# Reading an Antibody Interface Against a DUF1653 Domain-Containing Protein

Target, a bacterial DUF1653 domain-containing protein: MAPEIQTPLPAPGRYRHCKGGYYRVLTLAWHSETRERLVIYQSEQDGVVYARPVAMFMEQLTLEGQRVSRFTPVADQAIGRDPQS

Starting antibody Fv, each chain numbered sequentially: VH: QVQLVQSGGEVKKPGASVKVSCKASGYTFTGSEISWVRQAPGQGLEWMGWIISGFDLTNYEQKFQGRVTMTTDTSTGTAYMELRSLTSDDTAVYYCARISYVYEGYYPTELMEVWGQGTTVTVSS VL: DIQLTQSPDSLAVSLGERATINCKSSQSDYYSYVVSKSLAWYQQKPGQPPKLLIYWASKRASGVPDRFSGSGSGTDFTLTISSLQAEDVAVYYCQQSFYGPITFGGGTKVDIK

The two are predicted to dock like this:
Amino acid sequence: MAPEIQTPLPAPGRYRHCKGGYYRVLTLAWHSETRERLVIYQSEQDGVVYARPVAMFMEQLTLEGQRVSRFTPVADQAIGRDPQS
Amino acid sequence: QVQLVQSGGEVKKPGASVKVSCKASGYTFTGSEISWVRQAPGQGLEWMGWIISGFDLTNYEQKFQGRVTMTTDTSTGTAYMELRSLTSDDTAVYYCARISYVYEGYYPTELMEVWGQGTTVTVSS
Amino acid sequence: DIQLTQSPDSLAVSLGERATINCKSSQSDYYSYVVSKSLAWYQQKPGQPPKLLIYWASKRASGVPDRFSGSGSGTDFTLTISSLQAEDVAVYYCQQSFYGPITFGGGTKVDIK
């Protein structure tokens, strides 16, 4: 594996998964045993909270011949919106 | 043109506090990790802590725990480091630096590619 | 906590000659099941912030001349300047991170003999 320098961690807030569905990034954690950096995020559909390595969360995939982000930041919902600062 | 621009130098008396700013530009500030490193005259580099913008997650070096507060303002893209109860031993140049990562699998190693220009803080009576 | 010990504290080398700087870590990177290469080297000239030279023990950062090379793994690491130039007069620092905290070595001052 060729090591490349990478920069940002995901910001907190709302994301769209490339295969559909919306999630909120809640916080970050270190995996206490593997030392992996993890994103802690929650499905807006059913409220389930997930953990995934930061590098995997930030990954780009090839989907039907196109490069897409696994998770893309999105603005707050238009209906009932309260802009976050 | 990724940049970190720090506030100007300051002269303080013992017992005072100082708050140094570090304004980021040229990249997405929210979700970035900013490290603070100081260097006393003629001395080596001393890591003080880091903060992750947007989450307000911090990690302070034990020596500074209780005296330092690191914050960010995501609306202006600015990181701050406040050091309280200053003594002459706190005379130093204070740097901010953006943390970057090299992953072996999913295990990150942290390093600093982008540095601010430094802020000289002089503590004298 | 990791301790990084650099040697020598200072070094004088003739132009065009080899400069060798050592960094010893008090702790190997153990949990990854991989020999640690998580060491970086920085160059600092008077009045300037540090500049990243080497990361991953041996990989040159962008724009760093070929005369700079790094080697080592585990606890023993080396920065080599194969042919010292006038602009290489600086203080050199090694750096590791471990589970968040960041540690610097004490620095090695390199001068022209």

Every structure and every binding effect below is the output of a calculation; none has been measured.

## Step 1: VH G31D, VH L57F, VL Y55M and VL Y99L

Up, down, or flat: binding after G31D and L57F in VH with Y55M and Y99L in VL, all made on the starting antibody?

Result: Down, and by a large margin, in the prediction. The starting antibody remains the parent sequence. In it, VH Gly31 (CDR-H1) makes a backbone-to-backbone hydrogen bond with target Leu9, and VH Leu57 (CDR-H2) grazes target Thr27 and Leu28. VL Tyr55, a framework residue, rests on target Ile5, while VL Tyr99 (CDR-L3) covers target Trp30 and Arg35. The variant's placement is too uncertain to read new contacts from. One possible reason is that Asp31 brings a charge to the uncharged surroundings of Leu9, but no single mutation can be blamed.

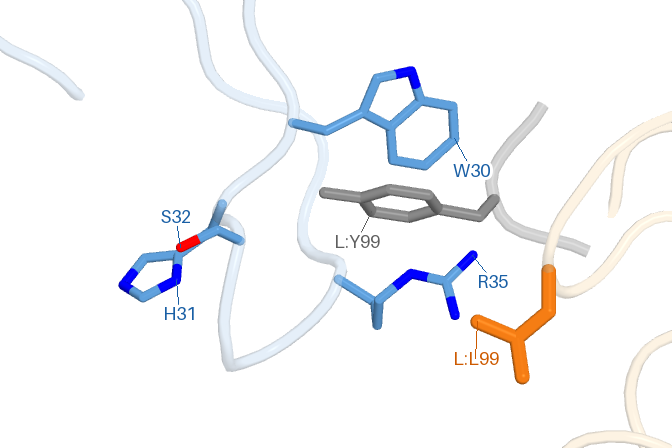
VL Y99L from step 1 laid onto the earlier design's pose, with the old side chain in gray, the new one in orange and target residues Trp30, His31, Ser32 and Arg35 in blue. Throughout, dashed lines are the polar contacts of just the one model drawn; the text goes by what most predictions agree on, which may be fewer bonds.

## Step 2: VH G31N and VL Y30S

In a hypothetical where the parent sequence acquires VH G31N and VL Y30S, which direction would binding move?

Result: Probably nowhere; the prediction stays flat, and the parent sequence is kept. Asn31 replaces glycine's backbone bond with one from its own side chain to the backbone of target Leu9, and it also touches target Leu9 and Ala11. In CDR-L1, Tyr30 had only grazed target Arg35, and Ser30 has no steady contact. VL Trp56 picks up target Ala2. Perhaps the level result reflects one hydrogen bond standing in for another.

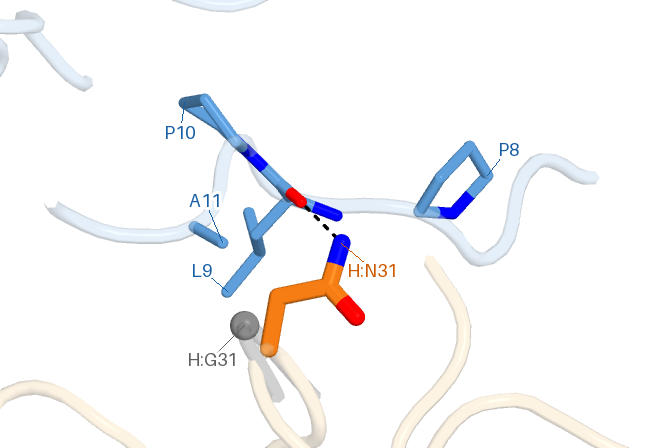
VH G31N from step 2, shown with target residues Pro8, Leu9, Pro10 and Ala11.

## Step 3: VH Y101H, VH Y103H, VH Y106W and VL Y55L

For binding to the target, is the variant with VH Y101H, Y103H and Y106W plus VL Y55L an upgrade or a downgrade?

Result: A downgrade, and a large one, by prediction. The parent sequence stands. Three of these tyrosines belong to CDR-H3. Tyr101 bonds through its backbone to the backbone of target Gln6 and lies against target Thr7 and Leu9. Tyr103 meets target Gln6 and Ala55, and Tyr106 covers target Glu36, Pro53, Ala55 and Met56. VL Tyr55 again sits on target Ile5. The model cannot settle how the variant docks, so its contacts explain nothing directly. Histidine is smaller and more polar than tyrosine, which may suit these mixed surfaces less well.

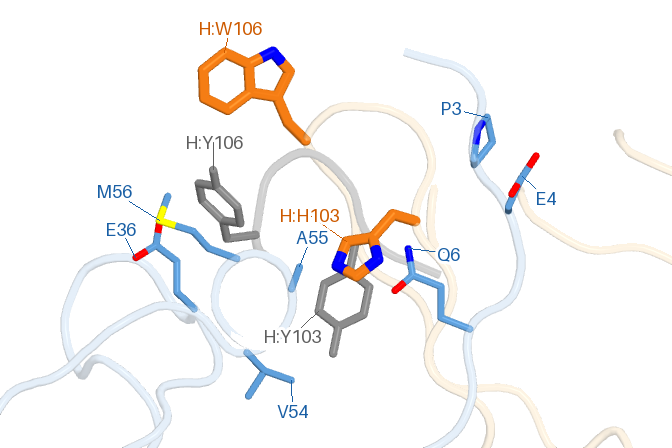
VH Y106W and Y103H from step 3 laid onto the earlier design's pose, with target residues Pro3, Glu4, Gln6, Glu36, Val54, Ala55 and Met56.

## Step 4: VH F55Y and VL Y99L

Is binding to the target enhanced by the variant carrying VH F55Y and VL Y99L?

Result: Yes, enhanced, according to the prediction, and this variant becomes the parent sequence. Phe55 in CDR-H2 lies across target Pro10, Ala11, Pro12 and the strand from Val25 to Leu28. Tyr55 keeps Pro12 and the whole strand, and its side chain adds a hydrogen bond to the backbone of target Pro10. In CDR-L3, Leu99 still covers target Trp30 and Arg35, as tyrosine did. A plausible reason is that Tyr55 keeps the aromatic ring and gains a polar group, though the two mutations are not separated. Y99L also appeared in step 1, so it need not have been the problem there.

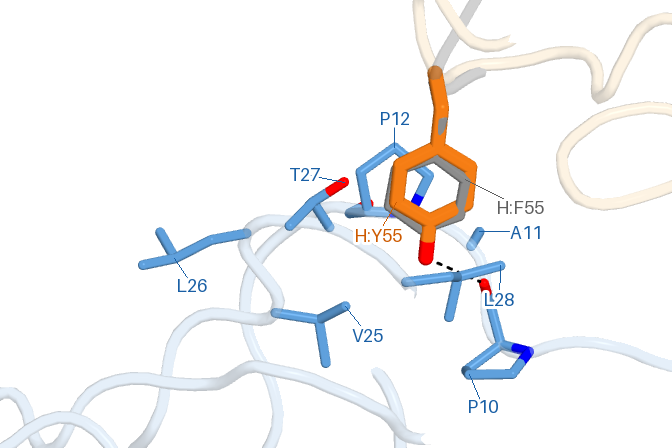
VH F55Y from step 4, shown with target residues Pro10, Ala11, Pro12, Val25, Leu26, Thr27 and Leu28.

## Step 5: VH T30I and VH Y101P

What is the expected binding outcome of T30I and Y101P, both in VH?

Result: Probably diminished binding, and severely so; the parent sequence does not change. Thr30 (CDR-H1) touches target Ala11. Tyr101 holds its backbone bond with target Gln6 and its packing on Thr7 and Leu9. No dependable pose emerges for the variant. Proline has no ring like tyrosine's and one less backbone hydrogen-bonding group, which probably makes it a poor replacement here.

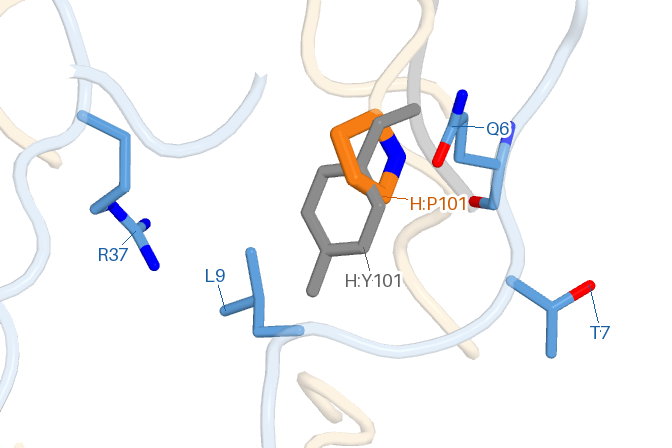
VH Y101P from step 5, shown with target residues Gln6, Thr7, Leu9 and Arg37.

## Step 6: VH T30I, VH E110Q, VL Y31L and VL F98D

Up, down, or flat: binding after T30I and E110Q in VH with Y31L and F98D in VL?

Result: Up, the model predicts, and the variant becomes the parent sequence. Ile30 rests on target Ala11 just as threonine did. In CDR-H3, Glu110 gives up a salt bridge with target Arg37, and Gln110 lies on target Trp30 instead. In CDR-L1, Leu31 packs against target Arg35, which Tyr31 had only brushed. In CDR-L3, Phe98 had packed on that same arginine, and Asp98 forms a salt bridge with it. Pairing opposite charges at Arg35 is a likely contributor, but four mutations share the result. T30I returns here in better company than in step 5.

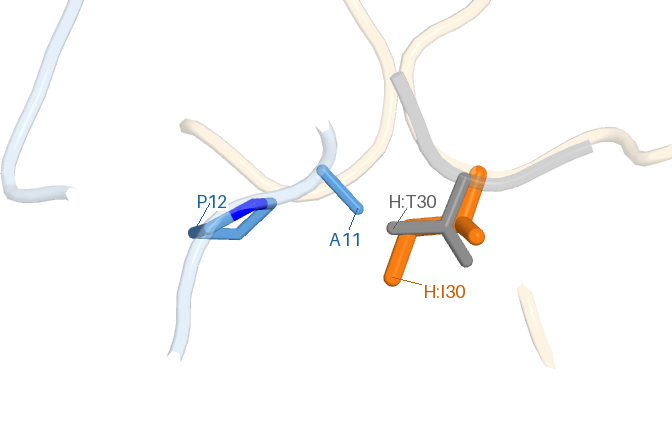
VH T30I from step 6, shown with target residues Ala11 and Pro12.

## Step 7: VH I99V and VH Y107R

In a hypothetical where the parent sequence acquires VH I99V and Y107R, which direction would binding move?

Result: Upward, most likely, and the pair is carried forward into the parent sequence. Both positions are in CDR-H3. Val99 grazes target Thr7 exactly as isoleucine did. Tyr107 packs on target Arg35 alone, whereas Arg107 spreads over target Thr34, Arg35 and Glu36. Nearby, VH Ser100 gains a hydrogen bond to target Thr7, and VH Pro108 reaches Glu36. The positive charge of Arg107 may suit the neighborhood of Glu36, although no salt bridge appears.

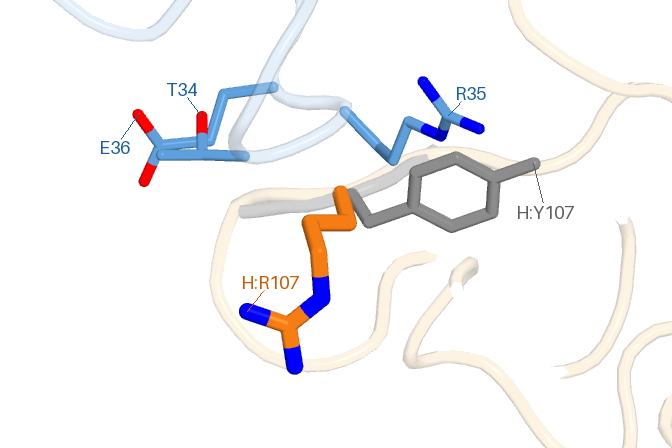
VH Y107R from step 7, shown with target residues Thr34, Arg35 and Glu36.

## Step 8: VH G31N and VH Y101P

For binding to the target, is the variant with VH G31N and Y101P an upgrade or a downgrade?

Result: A downgrade, the prediction says, and the parent sequence holds. Asn31 looks good on paper: its side chain bonds to the backbone of target Leu9 and packs on Leu9, Pro10 and Ala11, where glycine had only brushed past. Pro101, however, loses the backbone bond with target Gln6 and merely skims Ile5, Gln6 and Thr7. VH Ile30, Arg98 and Ser100 also lose their contacts, while VH Val102 and Tyr103 find new ones on target Glu4, Ile5 and Thr7. The likeliest reason is the loss of tyrosine's anchoring at 101, though the pair is not separated.

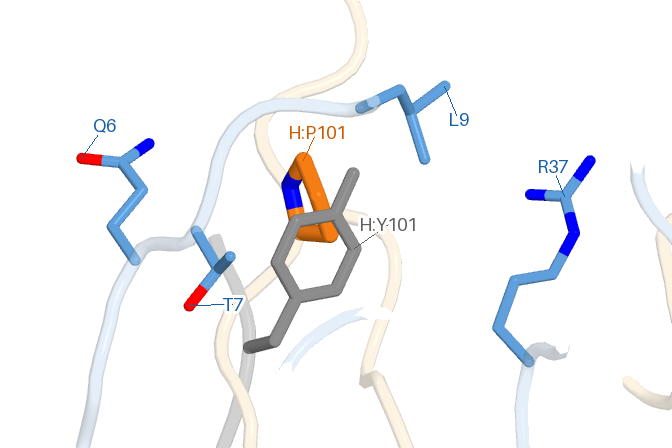
VH Y101P from step 8, shown with target residues Gln6, Thr7, Leu9 and Arg37.

## Step 9: VH I52R and VL G100S

Is binding to the target enhanced by the variant with VH I52R and VL G100S?

Result: No, greatly diminished in the prediction, so the parent sequence stays. Ile52 (CDR-H2) packs on target Leu9, one greasy side chain against another. VL Gly100 (CDR-L3) only grazes target Trp30. The variant yields no pose worth trusting. A charged arginine is probably a poor partner for Leu9, but the serine cannot be excluded as a cause.

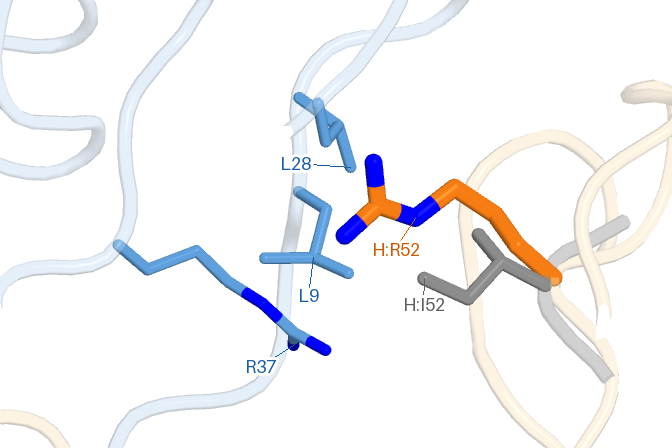
VH I52R from step 9 laid onto the earlier design's pose, with target residues Leu9, Leu28 and Arg37.

## Step 10: VH Y55P, VH L57F, VH Y106I and VL G100E

What is the expected binding outcome of Y55P, L57F and Y106I in VH with G100E in VL?

Result: Probably much diminished binding, and the parent sequence is unchanged. Tyr55 stands to lose its side-chain bond to the backbone of target Pro10 and its cover over Pro12 and the Val25 to Leu28 strand. Leu57 packs on target Leu28. Tyr106 covers target Glu36, Pro53, Ala55 and Met56 and hydrogen-bonds to Glu59. VL Gly100 grazes Trp30. The predicted complex is too uncertain to show what replaces all this. Neither proline nor isoleucine has an aromatic ring or a hydroxyl, a likely handicap at 55 and 106.

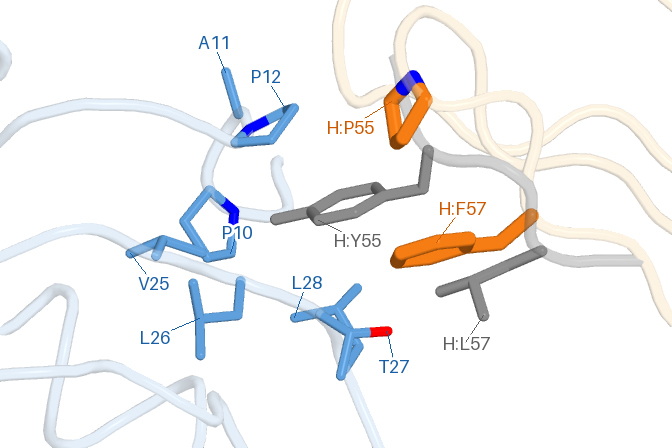
VH Y55P and L57F from step 10 laid onto the earlier design's pose, with target residues Pro10, Ala11, Pro12, Val25, Leu26, Thr27 and Leu28.

## Step 11: VH Y101F, VH P108I, VH L111I and VL D98Q

Up, down, or flat: binding after Y101F, P108I and L111I in VH with D98Q in VL?

Result: Down, far down, in the model's estimate; the parent sequence remains. Here the pose can be read. Phe101 keeps the backbone bond with target Gln6 and the packing on Leu9, but loses Thr7. Ile108 holds target Trp30 and Arg37 and lets go of Glu36. Ile111 stays on target Ile5. Gln98 only brushes target Arg35, where Asp98 had a salt bridge. VH Ser100 also loses its bond to target Thr7. Gln98 is uncharged, so the missing charge pair is a reasonable suspect, but the contacts do not fully account for so large a fall.

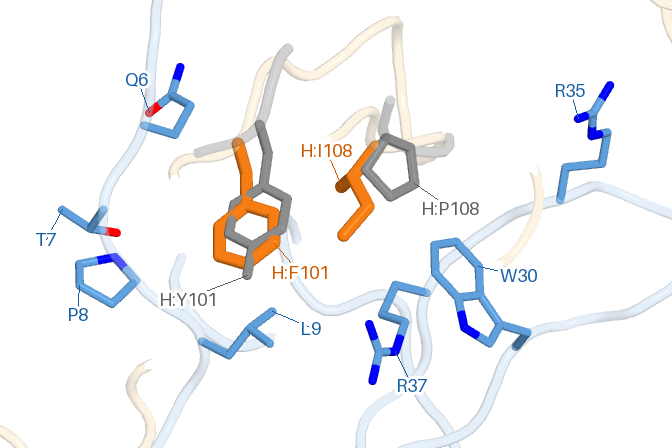
VH Y101F and P108I from step 11, shown with target residues Gln6, Thr7, Pro8, Leu9, Trp30, Arg35 and Arg37.

## Step 12: VH R107Y and VH E113D

In a hypothetical where the parent sequence acquires VH R107Y and E113D, which direction would binding move?

Result: Downward, most likely, and the parent sequence is retained. Tyr107 touches only target Glu36, giving up Thr34 and Arg35. Asp113, also in CDR-H3, barely reaches target Ile5, on which Glu113 had packed. Elsewhere, VH Glu33 loses its salt bridge with target Arg37. The result mirrors step 7 at position 107 and fits the idea that a positive charge suits the area around Glu36, though E113D may share the blame.

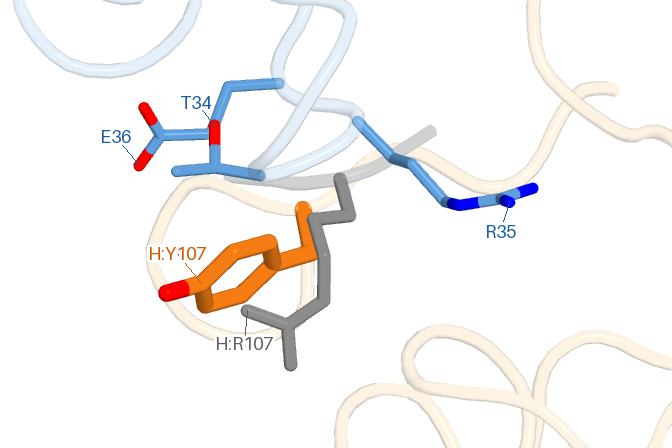
VH R107Y from step 12, shown with target residues Thr34, Arg35 and Glu36.

## Step 13: VH Y55S and VH L57M

For binding to the target, is the variant with VH Y55S and L57M an upgrade or a downgrade?

Result: A downgrade, and a steep one by prediction, leaving the parent sequence in place. Ser55 keeps target Pro12 but loses the bond to Pro10 and the entire strand from Val25 to Leu28. Met57 packs on target Leu28 just as leucine did. Serine is probably too small to cover that strand. Because the contact at 57 hardly changes, suspicion leans toward 55, without proof.

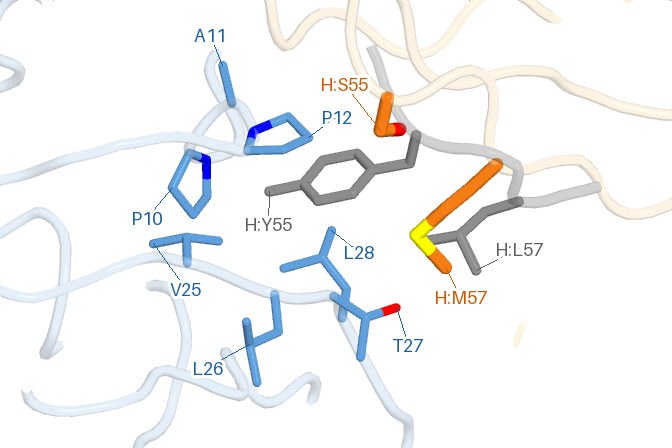
VH Y55S and L57M from step 13, shown with target residues Pro10, Ala11, Pro12, Val25, Leu26, Thr27 and Leu28.

## Step 14: VH S100D and VH V102W

Is binding to the target enhanced by the variant with VH S100D and V102W?

Result: No, essentially unaltered in the prediction, and the parent sequence is kept. Asp100 trades serine's hydrogen bond to target Thr7 for one to Gln6. Trp102 leaves target Pro3, stays on Ile5 and adds Glu4 and Gln6. Tyr101 shifts its backbone bond from target Gln6 to Thr7, and VH Glu33 loses its salt bridge with Arg37. Gains and losses may simply offset each other.

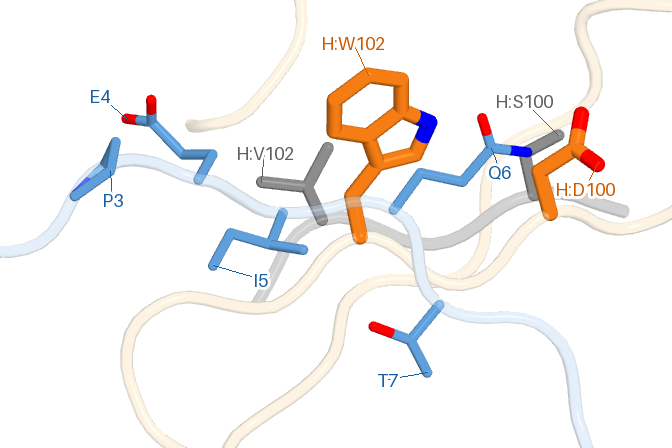
VH V102W and S100D from step 14, shown with target residues Pro3, Glu4, Ile5, Gln6 and Thr7.

## Step 15: VH Y55I, VH Y101F, VH Y106W and VH L111V

What is the expected binding outcome of Y55I, Y101F, Y106W and L111V, all in VH?

Result: Probably diminished binding, by a wide margin, and the parent sequence stands. The mutations strike the cover over the Val25 to Leu28 strand, the Gln6 to Leu9 stretch, the Glu36 to Glu59 patch and the packing on target Ile5. No convincing pose comes back. Isoleucine at 55 lacks both ring and hydroxyl, which probably hurts, but the four mutations cannot be told apart.

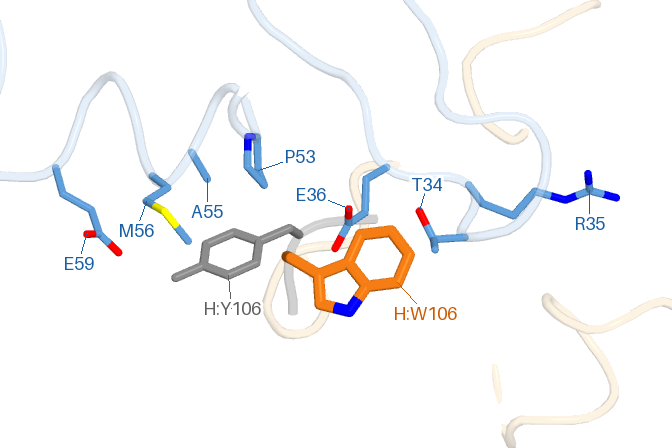
VH Y106W from step 15 laid onto the earlier design's pose, with target residues Thr34, Arg35, Glu36, Pro53, Ala55, Met56 and Glu59.

## The best design

The best design overall is the parent sequence set in step 7. It carries T30I, F55Y, I99V, Y107R and E110Q in VH, with Y31L, F98D and Y99L in VL. It is predicted to bind far better than the starting antibody, and its modelled interface earns moderate confidence.

Final antibody Fv: VH: QVQLVQSGGEVKKPGASVKVSCKASGYTFIGSEISWVRQAPGQGLEWMGWIISGYDLTNYEQKFQGRVTMTTDTSTGTAYMELRSLTSDDTAVYYCARVSYVYEGYRPTQLMEVWGQGTTVTVSS VL: DIQLTQSPDSLAVSLGERATINCKSSQSDYLSYVVSKSLAWYQQKPGQPPKLLIYWASKRASGVPDRFSGSGSGTDFTLTISSLQAEDVAVYYCQQSDLGPITFGGGTKVDIK

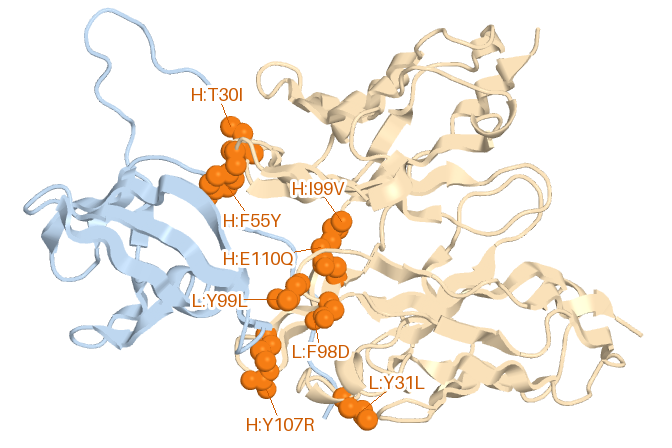
The whole final complex, with the target in pale blue, the binder in pale orange and the side chains that differ from the start as orange spheres.

## What this target wants from a binder

The predictions favor tyrosine at VH 55, where a ring covers target Pro12 and the Val25 to Leu28 strand and a polar group reaches the backbone of Pro10. Proline, serine and isoleucine there all belong to variants that fall far. They also favor keeping Tyr101 and Tyr106. Every variant that replaces either one loses ground, though always alongside other mutations; proline at 101 does so twice.

Around target Arg35 and Glu36, charge seems to matter. The predictions favor a negative side chain at VL 98, facing Arg35, and arginine at VH 107, beside Glu36. Position 107 has the more consistent support, since binding is predicted to rise when arginine arrives and fall when it leaves, each time with a partner mutation.

Near target Leu9, a hydrophobic residue at VH 52 looks safer than a charged one. VH 31 appears to accept asparagine, while aspartate there is seen only in a failing set. Leucine suits VL 99, and the changes at VH 100 and 102 leave the prediction level. What to avoid, then, is trading the large tyrosines of VH for small or ring-free residues, removing the charge that faces Arg35, and putting a charge against Leu9.